# A helical minibinder against a Rhizobium phosphopantetheine-binding protein

## The starting design

The starting design is a 78-residue minibinder that lays two helices against its target, a phosphopantetheine-binding protein from Rhizobium.

Target sequence: PEGEAYARRSYEAPQGEVEQALAAIWTELLGLEQVSRHDHFFELGGHSLLAMRLLSRLKDEIVFSIELSTIFKNPTLSDLARELIIIFLSKNINQRKTPSVDLVSEE

Starting binder sequence: SLEEEIRRLRRRLEEMQEVMKKMREEYIRVKRALEADPGDERLARKEERLFRELERYVVRYIRVRKRLEAVEAELAAN

Predicted structure:
Amino acid sequence: PEGEAYARRSYEAPQGEVEQALAAIWTELLGLEQVSRHDHFFELGGHSLLAMRLLSRLKDEIVFSIELSTIFKNPTLSDLARELIIIFLSKNINQRKTPSVDLVSEE
Amino acid sequence: SLEEEIRRLRRRLEEMQEVMKKMREEYIRVKRALEADPGDERLARKEERLFRELERYVVRYIRVRKRLEAVEAELAAN
């Protein structure tokens, strides 16, 4: 029964720019035409090599890297997108508390 | 000048970081309240609304940061 797992979940389109961007990457990597925000990366045929390629694509697009474990801990599209935002904030709020340091420059 | 643009963008990013900090603090407070009372539909809707606002702001921040990186690269090439 090919549709048994998918018959239990309604399709819902990605919501918000981060889910939409992530969905574009997932469809490319997994060879799909579309993904629901509730779809699970590994249930759609993802595996460790594809997860590493996802990391590479994310690093290129959002200018920070995440750990592979993040994908395994947050494998649905919506959960991963949400976690990416949380991680981004953690890295960018704490790093940017100091004032600009270009007070004296000889360059 | 490129230097003036860089200073403006850096100042804007600092201001946006303070806004994101306050938005994140509010989001965390609501998320914790929802975890303590998971059936509260008003809290669930508020959590979702705050997260969407935060997401939109983060996307905007990334756009400004990419602009700064482009201007910095242009200055370094000269």

Both binder helices meet the target helix running through Arg82 to Ile93. From the first, Met20 and Arg24 rest on target Leu89. From the second, Phe51, Leu54, Val58 and Tyr61 together cover target Ile85, Phe88 and Leu89, while Glu55 hydrogen-bonds to the backbone of target Val18, near the start of another helix.

All complexes here are modeled, so every contact and binding outcome is a prediction rather than a measurement. Each mutant is made from the running best and compared with it. Residues belong to the binder unless labeled as the target's.

## R24L/E55D

R24L/E55D is predicted to leave binding about the same, so the starting design stays. Leu24 touches target Leu89 and Ile93, as arginine does. The shorter Asp55 keeps the hydrogen bond to target Val18 and adds one to the backbone of target Glu17, with no net benefit for the pair.

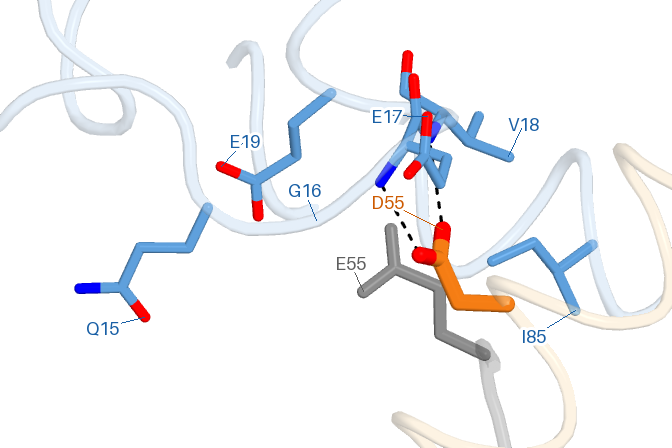
E55D, with the old side chain in gray, the new one in orange and target residues, including Gly16, Glu17 and Val18, in blue. The close-ups each come from a single predicted structure, whose polar contacts are dashed; the description keeps to bonds found in a majority of the models.

## R10E/R24Q/L54M/E55V

R10E/R24Q/L54M/E55V is predicted to bind far more weakly and is dropped. Val55 cannot hydrogen-bond through its side chain to the target backbone, Gln24 loses target Leu89, and the pose shifts. Met54 still meets that leucine, and position 10 makes no steady contact. The lost hydrogen bond is a plausible cause, though it is not isolated.

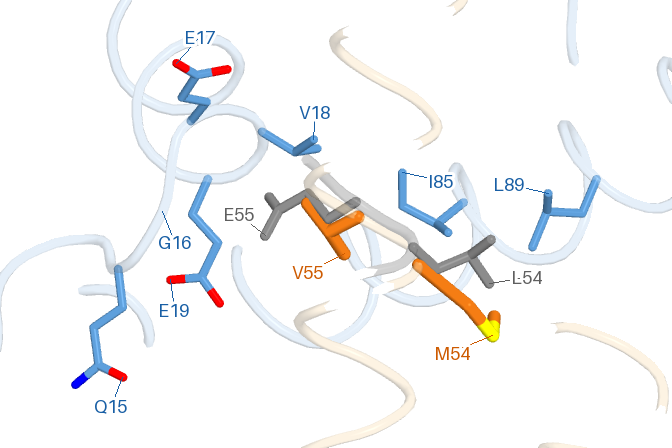
E55V and L54M beside target Val18, Ile85 and Leu89.

## Q17R/E55D

Q17R/E55D is predicted to bind more tightly and becomes the running best. Asp55 again bonds to the backbone of target Glu17 and Val18, probably because a carboxylate suits the exposed NH groups at a helix start. Arg17 gives up glutamine's hydrogen bond to target Asn92 and only grazes that region. Since E55D also appears in a neutral mutant, the contacts do not settle the source of the gain.

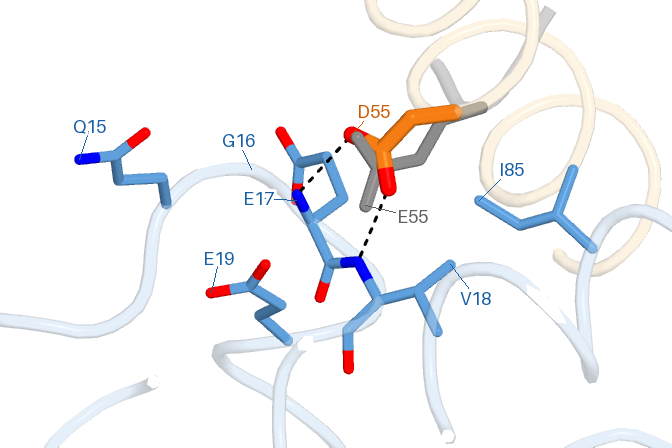
E55D near target Gly16, Glu17, Val18 and Ile85.

## I28R/Y61F

I28R/Y61F is computed to be favorable, and both mutations are carried forward. Phe61 lies against target Phe88 just as tyrosine does, suggesting that the hydroxyl is dispensable. Position 28 has no steady contact before or after, so the contacts leave the improvement unexplained.

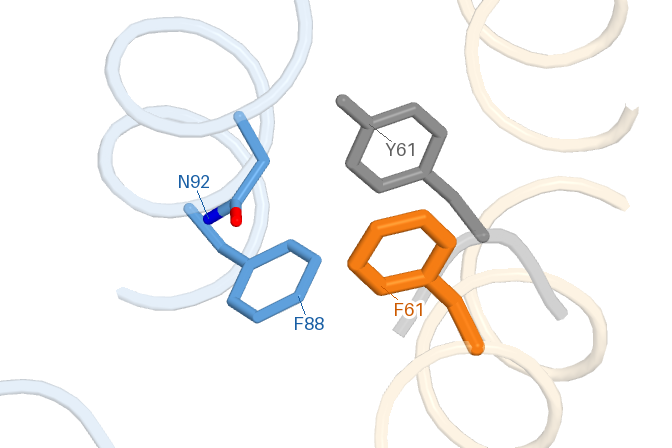
Y61F with target Phe88 and Asn92.

## Y27E/R52I/D55V/K66N

Y27E/R52I/D55V/K66N is predicted to destabilize the complex greatly and is discarded. Val55 touches target Val18 and Ile85 but forfeits aspartate's backbone hydrogen bonds. Glu27 loses tyrosine's bond to target Arg82, Ile52 loses a faint contact, and Asn66 keeps its bond to target Glu61 with less packing. The polar losses at 55 and 27 are the likeliest causes.

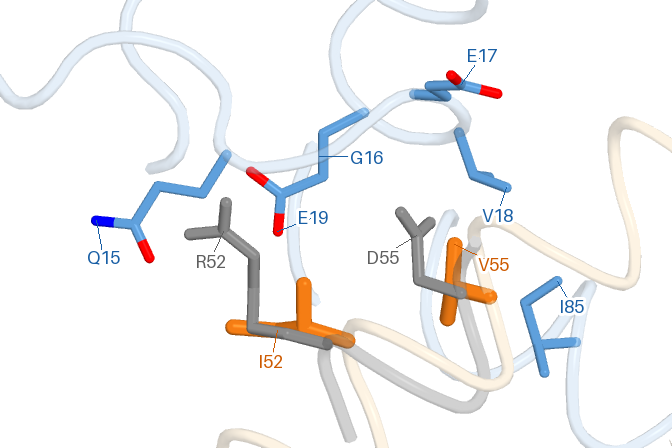
D55V and R52I near target Gln15, Glu17, Val18 and Ile85.

## R24L/Y27W/F51M/L54M

R24L/Y27W/F51M/L54M is predicted to bind better, making it the running best. The pose shifts, and the new side chains all reach target Ile86, which their predecessors do not pack against. Trp27 gives up the hydrogen bond to target Arg82, while Arg28 gains one to target Ser90. Enclosing the isoleucine in nonpolar side chains probably drives the gain, but the credit belongs to the set.

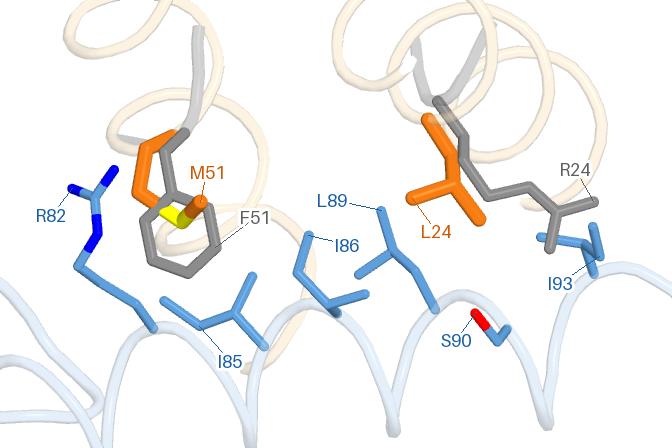
R24L and F51M near target Arg82, Ile86 and Leu89, with the old binder laid onto the new pose.

## E3R/E4A

E3R/E4A is predicted to be harmless but brings no gain and is not kept. Neither original glutamate has a steady target contact. Arg3 merely brushes target Glu106, and Ala4 stays clear.

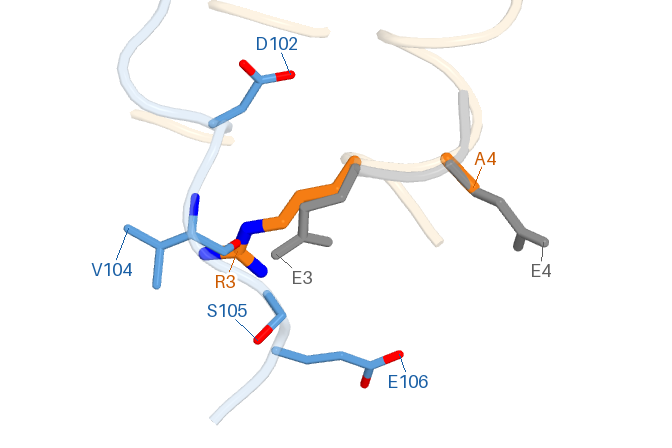
E3R and E4A with target Val104, Ser105 and Glu106.

## R65Q/E72S

With R65Q/E72S, predicted binding is essentially unchanged, and the running best stands. Gln65 trades arginine's hydrogen bond to target Asn92 for a glancing contact, while position 72 remains off the interface. That bond appears to contribute little.

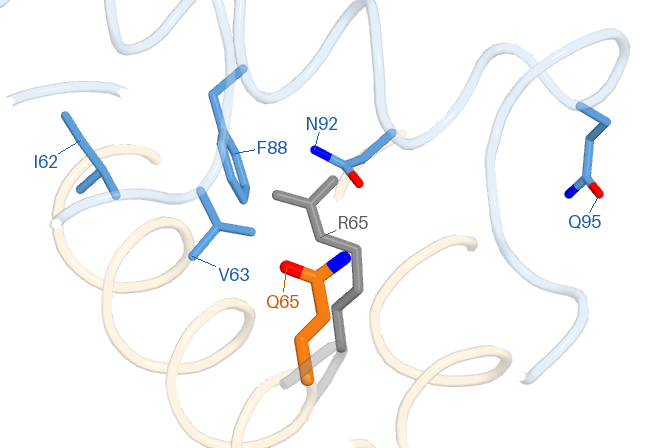
R65Q beside target Phe88 and Asn92.

## E3R/D55S/V58Y/E72Q

E3R/D55S/V58Y/E72Q is computed to be strongly unfavorable and is set aside. Ser55, although polar, does not reproduce aspartate's backbone bonds. The bulky Tyr58 reaches target Ile62, while Leu24 and Met54 lose target Ile86. Positions 3 and 72 make no steady contact, so the missing carboxylate, crowding at 58, or both may be responsible.

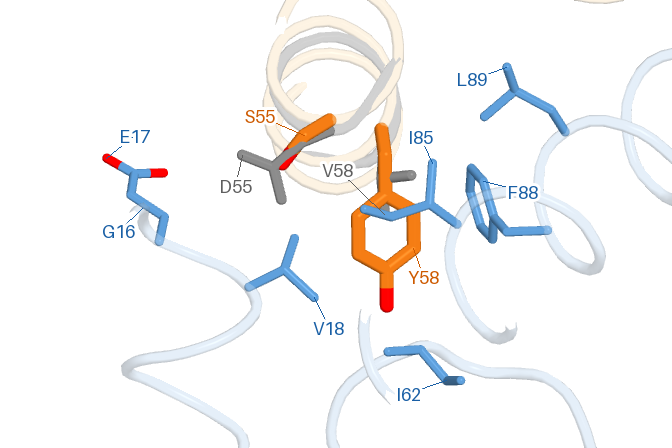
V58Y and D55S among target Glu17, Val18, Ile62, Ile85 and Phe88.

## M51D/V59R

M51D/V59R is predicted to bind much worse and is rejected. Met51 lies across target Arg82, Ile85 and Ile86, whereas Asp51 hardly reaches the arginine. Arg59 gains a salt bridge to target Glu17, which apparently cannot offset placing a short, charged side chain on a nonpolar patch.

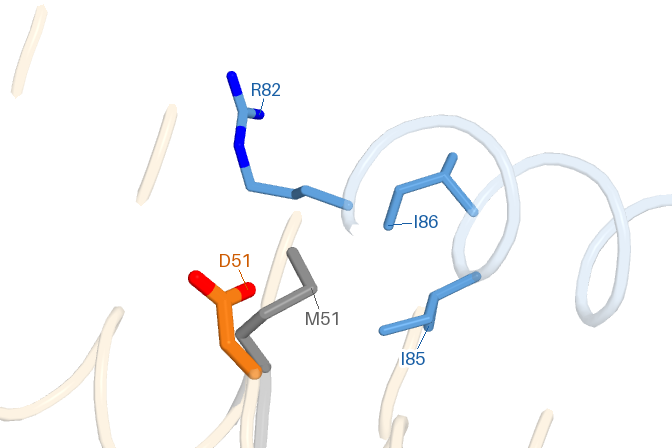
M51D with target Arg82, Ile85 and Ile86.

## D55I/R65M

D55I/R65M is predicted to be very harmful and is not retained. Ile55 keeps only the contact with target Ile85, and Met65 loses the bond to target Asn92. Because R65Q/E72S gives up that same bond without a predicted penalty, suspicion falls on the lost backbone bonds at 55.

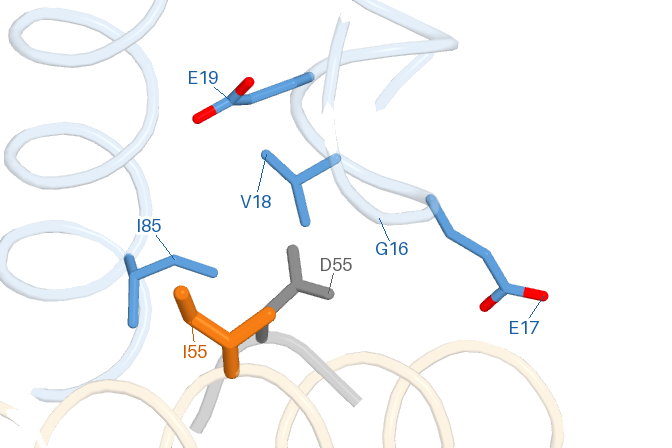
D55I near target Glu17, Val18 and Ile85.

## E3Q/E4F

E3Q/E4F is computed to be neutral, leaving the running best in place. Neither position contacts the target steadily before or after, so the added aromatic ring seems to find no partner.

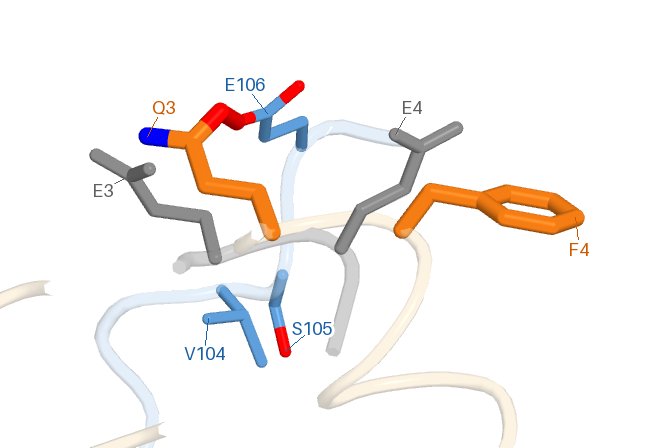
E3Q and E4F with target Val104, Ser105 and Glu106.

## M54S/K66R

M54S/K66R is predicted to bind more weakly and is dropped. Met54 rests on target Ile86 and Leu89, but the small, polar Ser54 only skims the surface. The pose shifts, separating Leu24 from target Ile86 and breaking the bond between Arg28 and target Ser90. Position 66 stays marginal, so lost packing at 54 is the likelier cause.

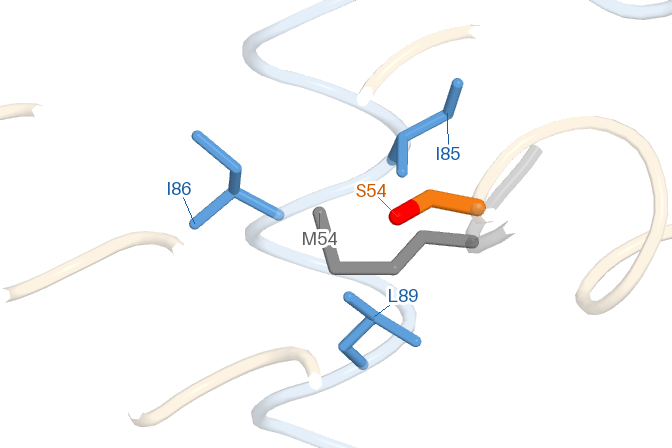
M54S beside target Ile85, Ile86 and Leu89.

## R17H/M54Y

For R17H/M54Y, the prediction is far weaker binding, and neither mutation is kept. His17 still touches target Asn92 and Ile93 but lacks the bonds that Arg17, in the current pose, makes to the backbone of target Asn92 and Gln95. Tyr54 meets target Ile85 instead of Ile86, perhaps because a rigid ring cannot follow methionine's path. Either change could matter.

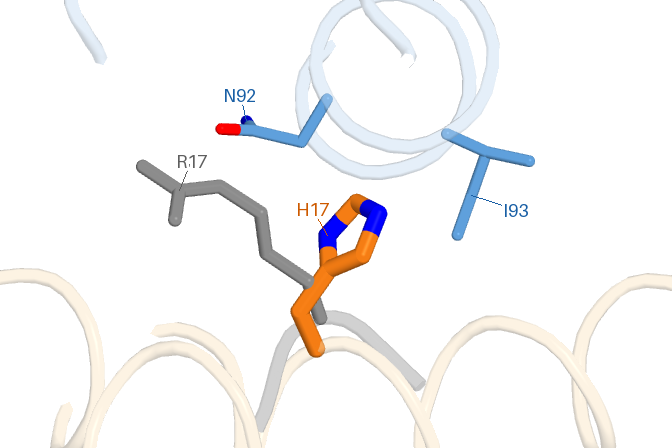
R17H near target Asn92 and Ile93, with the old binder laid onto the new pose.

## E3R/E4D/V58I/F61I

E3R/E4D/V58I/F61I is predicted to destabilize the complex and is discarded. Ile58 exchanges target Val18 for target Leu89, Ile61 keeps target Phe88 but loses target Asn92, and Met54 slips off target Ile86. With positions 3 and 4 out of contact, this suggests that shape matters at 58 or 61 even when hydrophobic character is preserved.

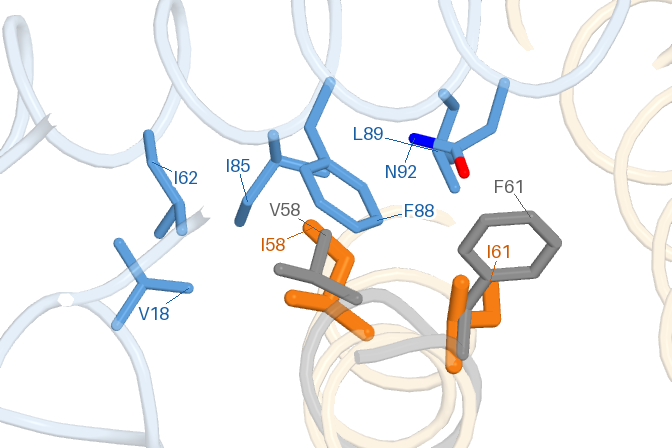
V58I and F61I among target Val18, Phe88, Leu89 and Asn92.

## R65Q/K66E

R65Q/K66E is predicted to bind about as well as the running best, which stays. Gln65 again loses the hydrogen bond to target Asn92, and Glu66 gives up lysine's slight touch on target Glu61. This edge appears to tolerate even a charge reversal.

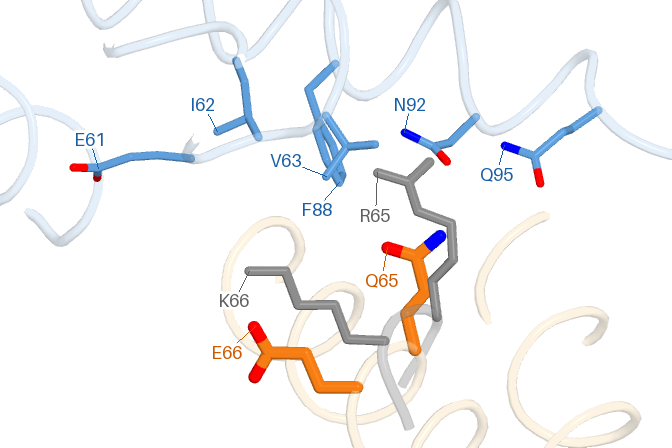
R65Q and K66E near target Glu61, Phe88 and Asn92.

## R7E/R10Y/K21M/R28Q

R7E/R10Y/K21M/R28Q makes little predicted difference and is not adopted. Met21 takes over lysine's contact with target Ile93, and positions 7 and 10 remain outside the interface. Gln28 loses the hydrogen bond to target Ser90, which therefore seems dispensable.

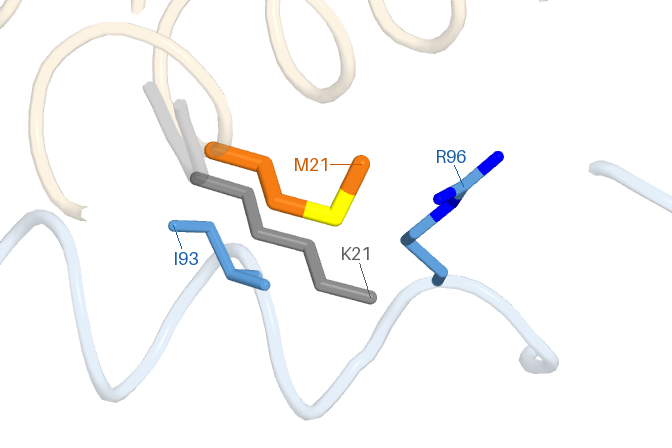
K21M beside target Ile93 and Arg96.

## E47D/D55F

E47D/D55F is computed to be highly unfavorable and is rejected. Asp47 preserves the salt bridge to target Arg82. Phe55 presses against target Glu17, Val18 and Ile85 without the backbone bonds, and Val58 loses target Val18 and Ile85. Nonpolar bulk looks like a poor substitute for the carboxylate.

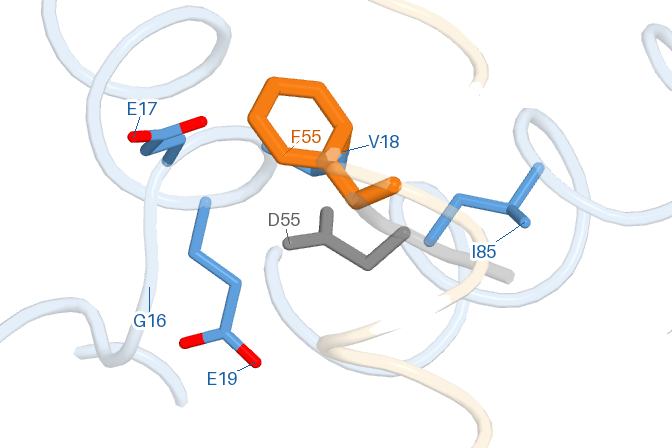
D55F with target Glu17, Val18 and Ile85.

## D55A/I62V

D55A/I62V is predicted to bind worse and is not carried forward. Val62 retains isoleucine's contacts with target Ile62 and Phe88. Ala55 touches target Val18 and Ile85 but loses the backbone bonds. Alanine is unlikely to crowd the site, which points to the bonds themselves as important.

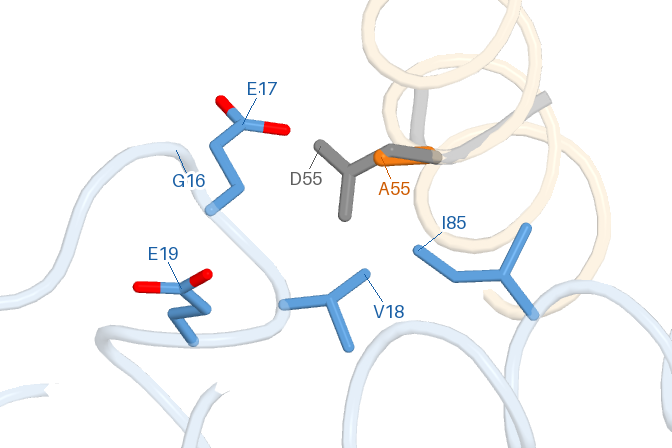
D55A near target Gly16, Glu17, Val18 and Ile85.

## The final design

The best design overall carries Q17R/R24L/Y27W/I28R/F51M/L54M/E55D/Y61F. It is predicted to bind far more tightly than the starting design, and its interface is modeled with confidence.

Final binder sequence: SLEEEIRRLRRRLEEMREVMKKMLEEWRRVKRALEADPGDERLARKEERLMREMDRYVVRFIRVRKRLEAVEAELAAN

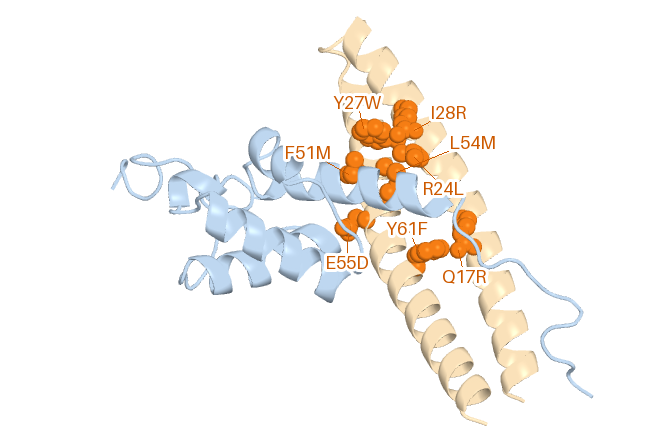
The final complex, with the target in pale blue, the binder in pale orange and side chains that differ from the start as orange spheres.

## What this target wants from a binder

The predictions most consistently favor a carboxylate at binder position 55, where aspartate bonds to the backbone of target Glu17 and Val18. Glutamate also serves in the starting design. Every mutant with valine, isoleucine, phenylalanine, serine or alanine there is predicted to bind worse, although each carries other mutations too.

They also favor nonpolar cover over target Ile85, Ile86, Phe88 and Leu89. Leu24, Trp27 and the flexible Met51 and Met54 surround target Ile86, while the compact Val58, aromatic Phe61 and aliphatic Ile62 meet target Phe88. At 17, a long hydrogen-bond donor such as arginine can reach the backbone of target Asn92 and Gln95.

Besides removing the carboxylate, the changes to avoid are those found in mutants with weaker predicted binding: aspartate at 51, serine or tyrosine at 54, larger residues at 58, isoleucine at 61 and histidine at 17. The predictions leave more freedom at peripheral positions 21, 28, 65 and 66, and at positions 3, 4, 7, 10 and 72 outside the interface.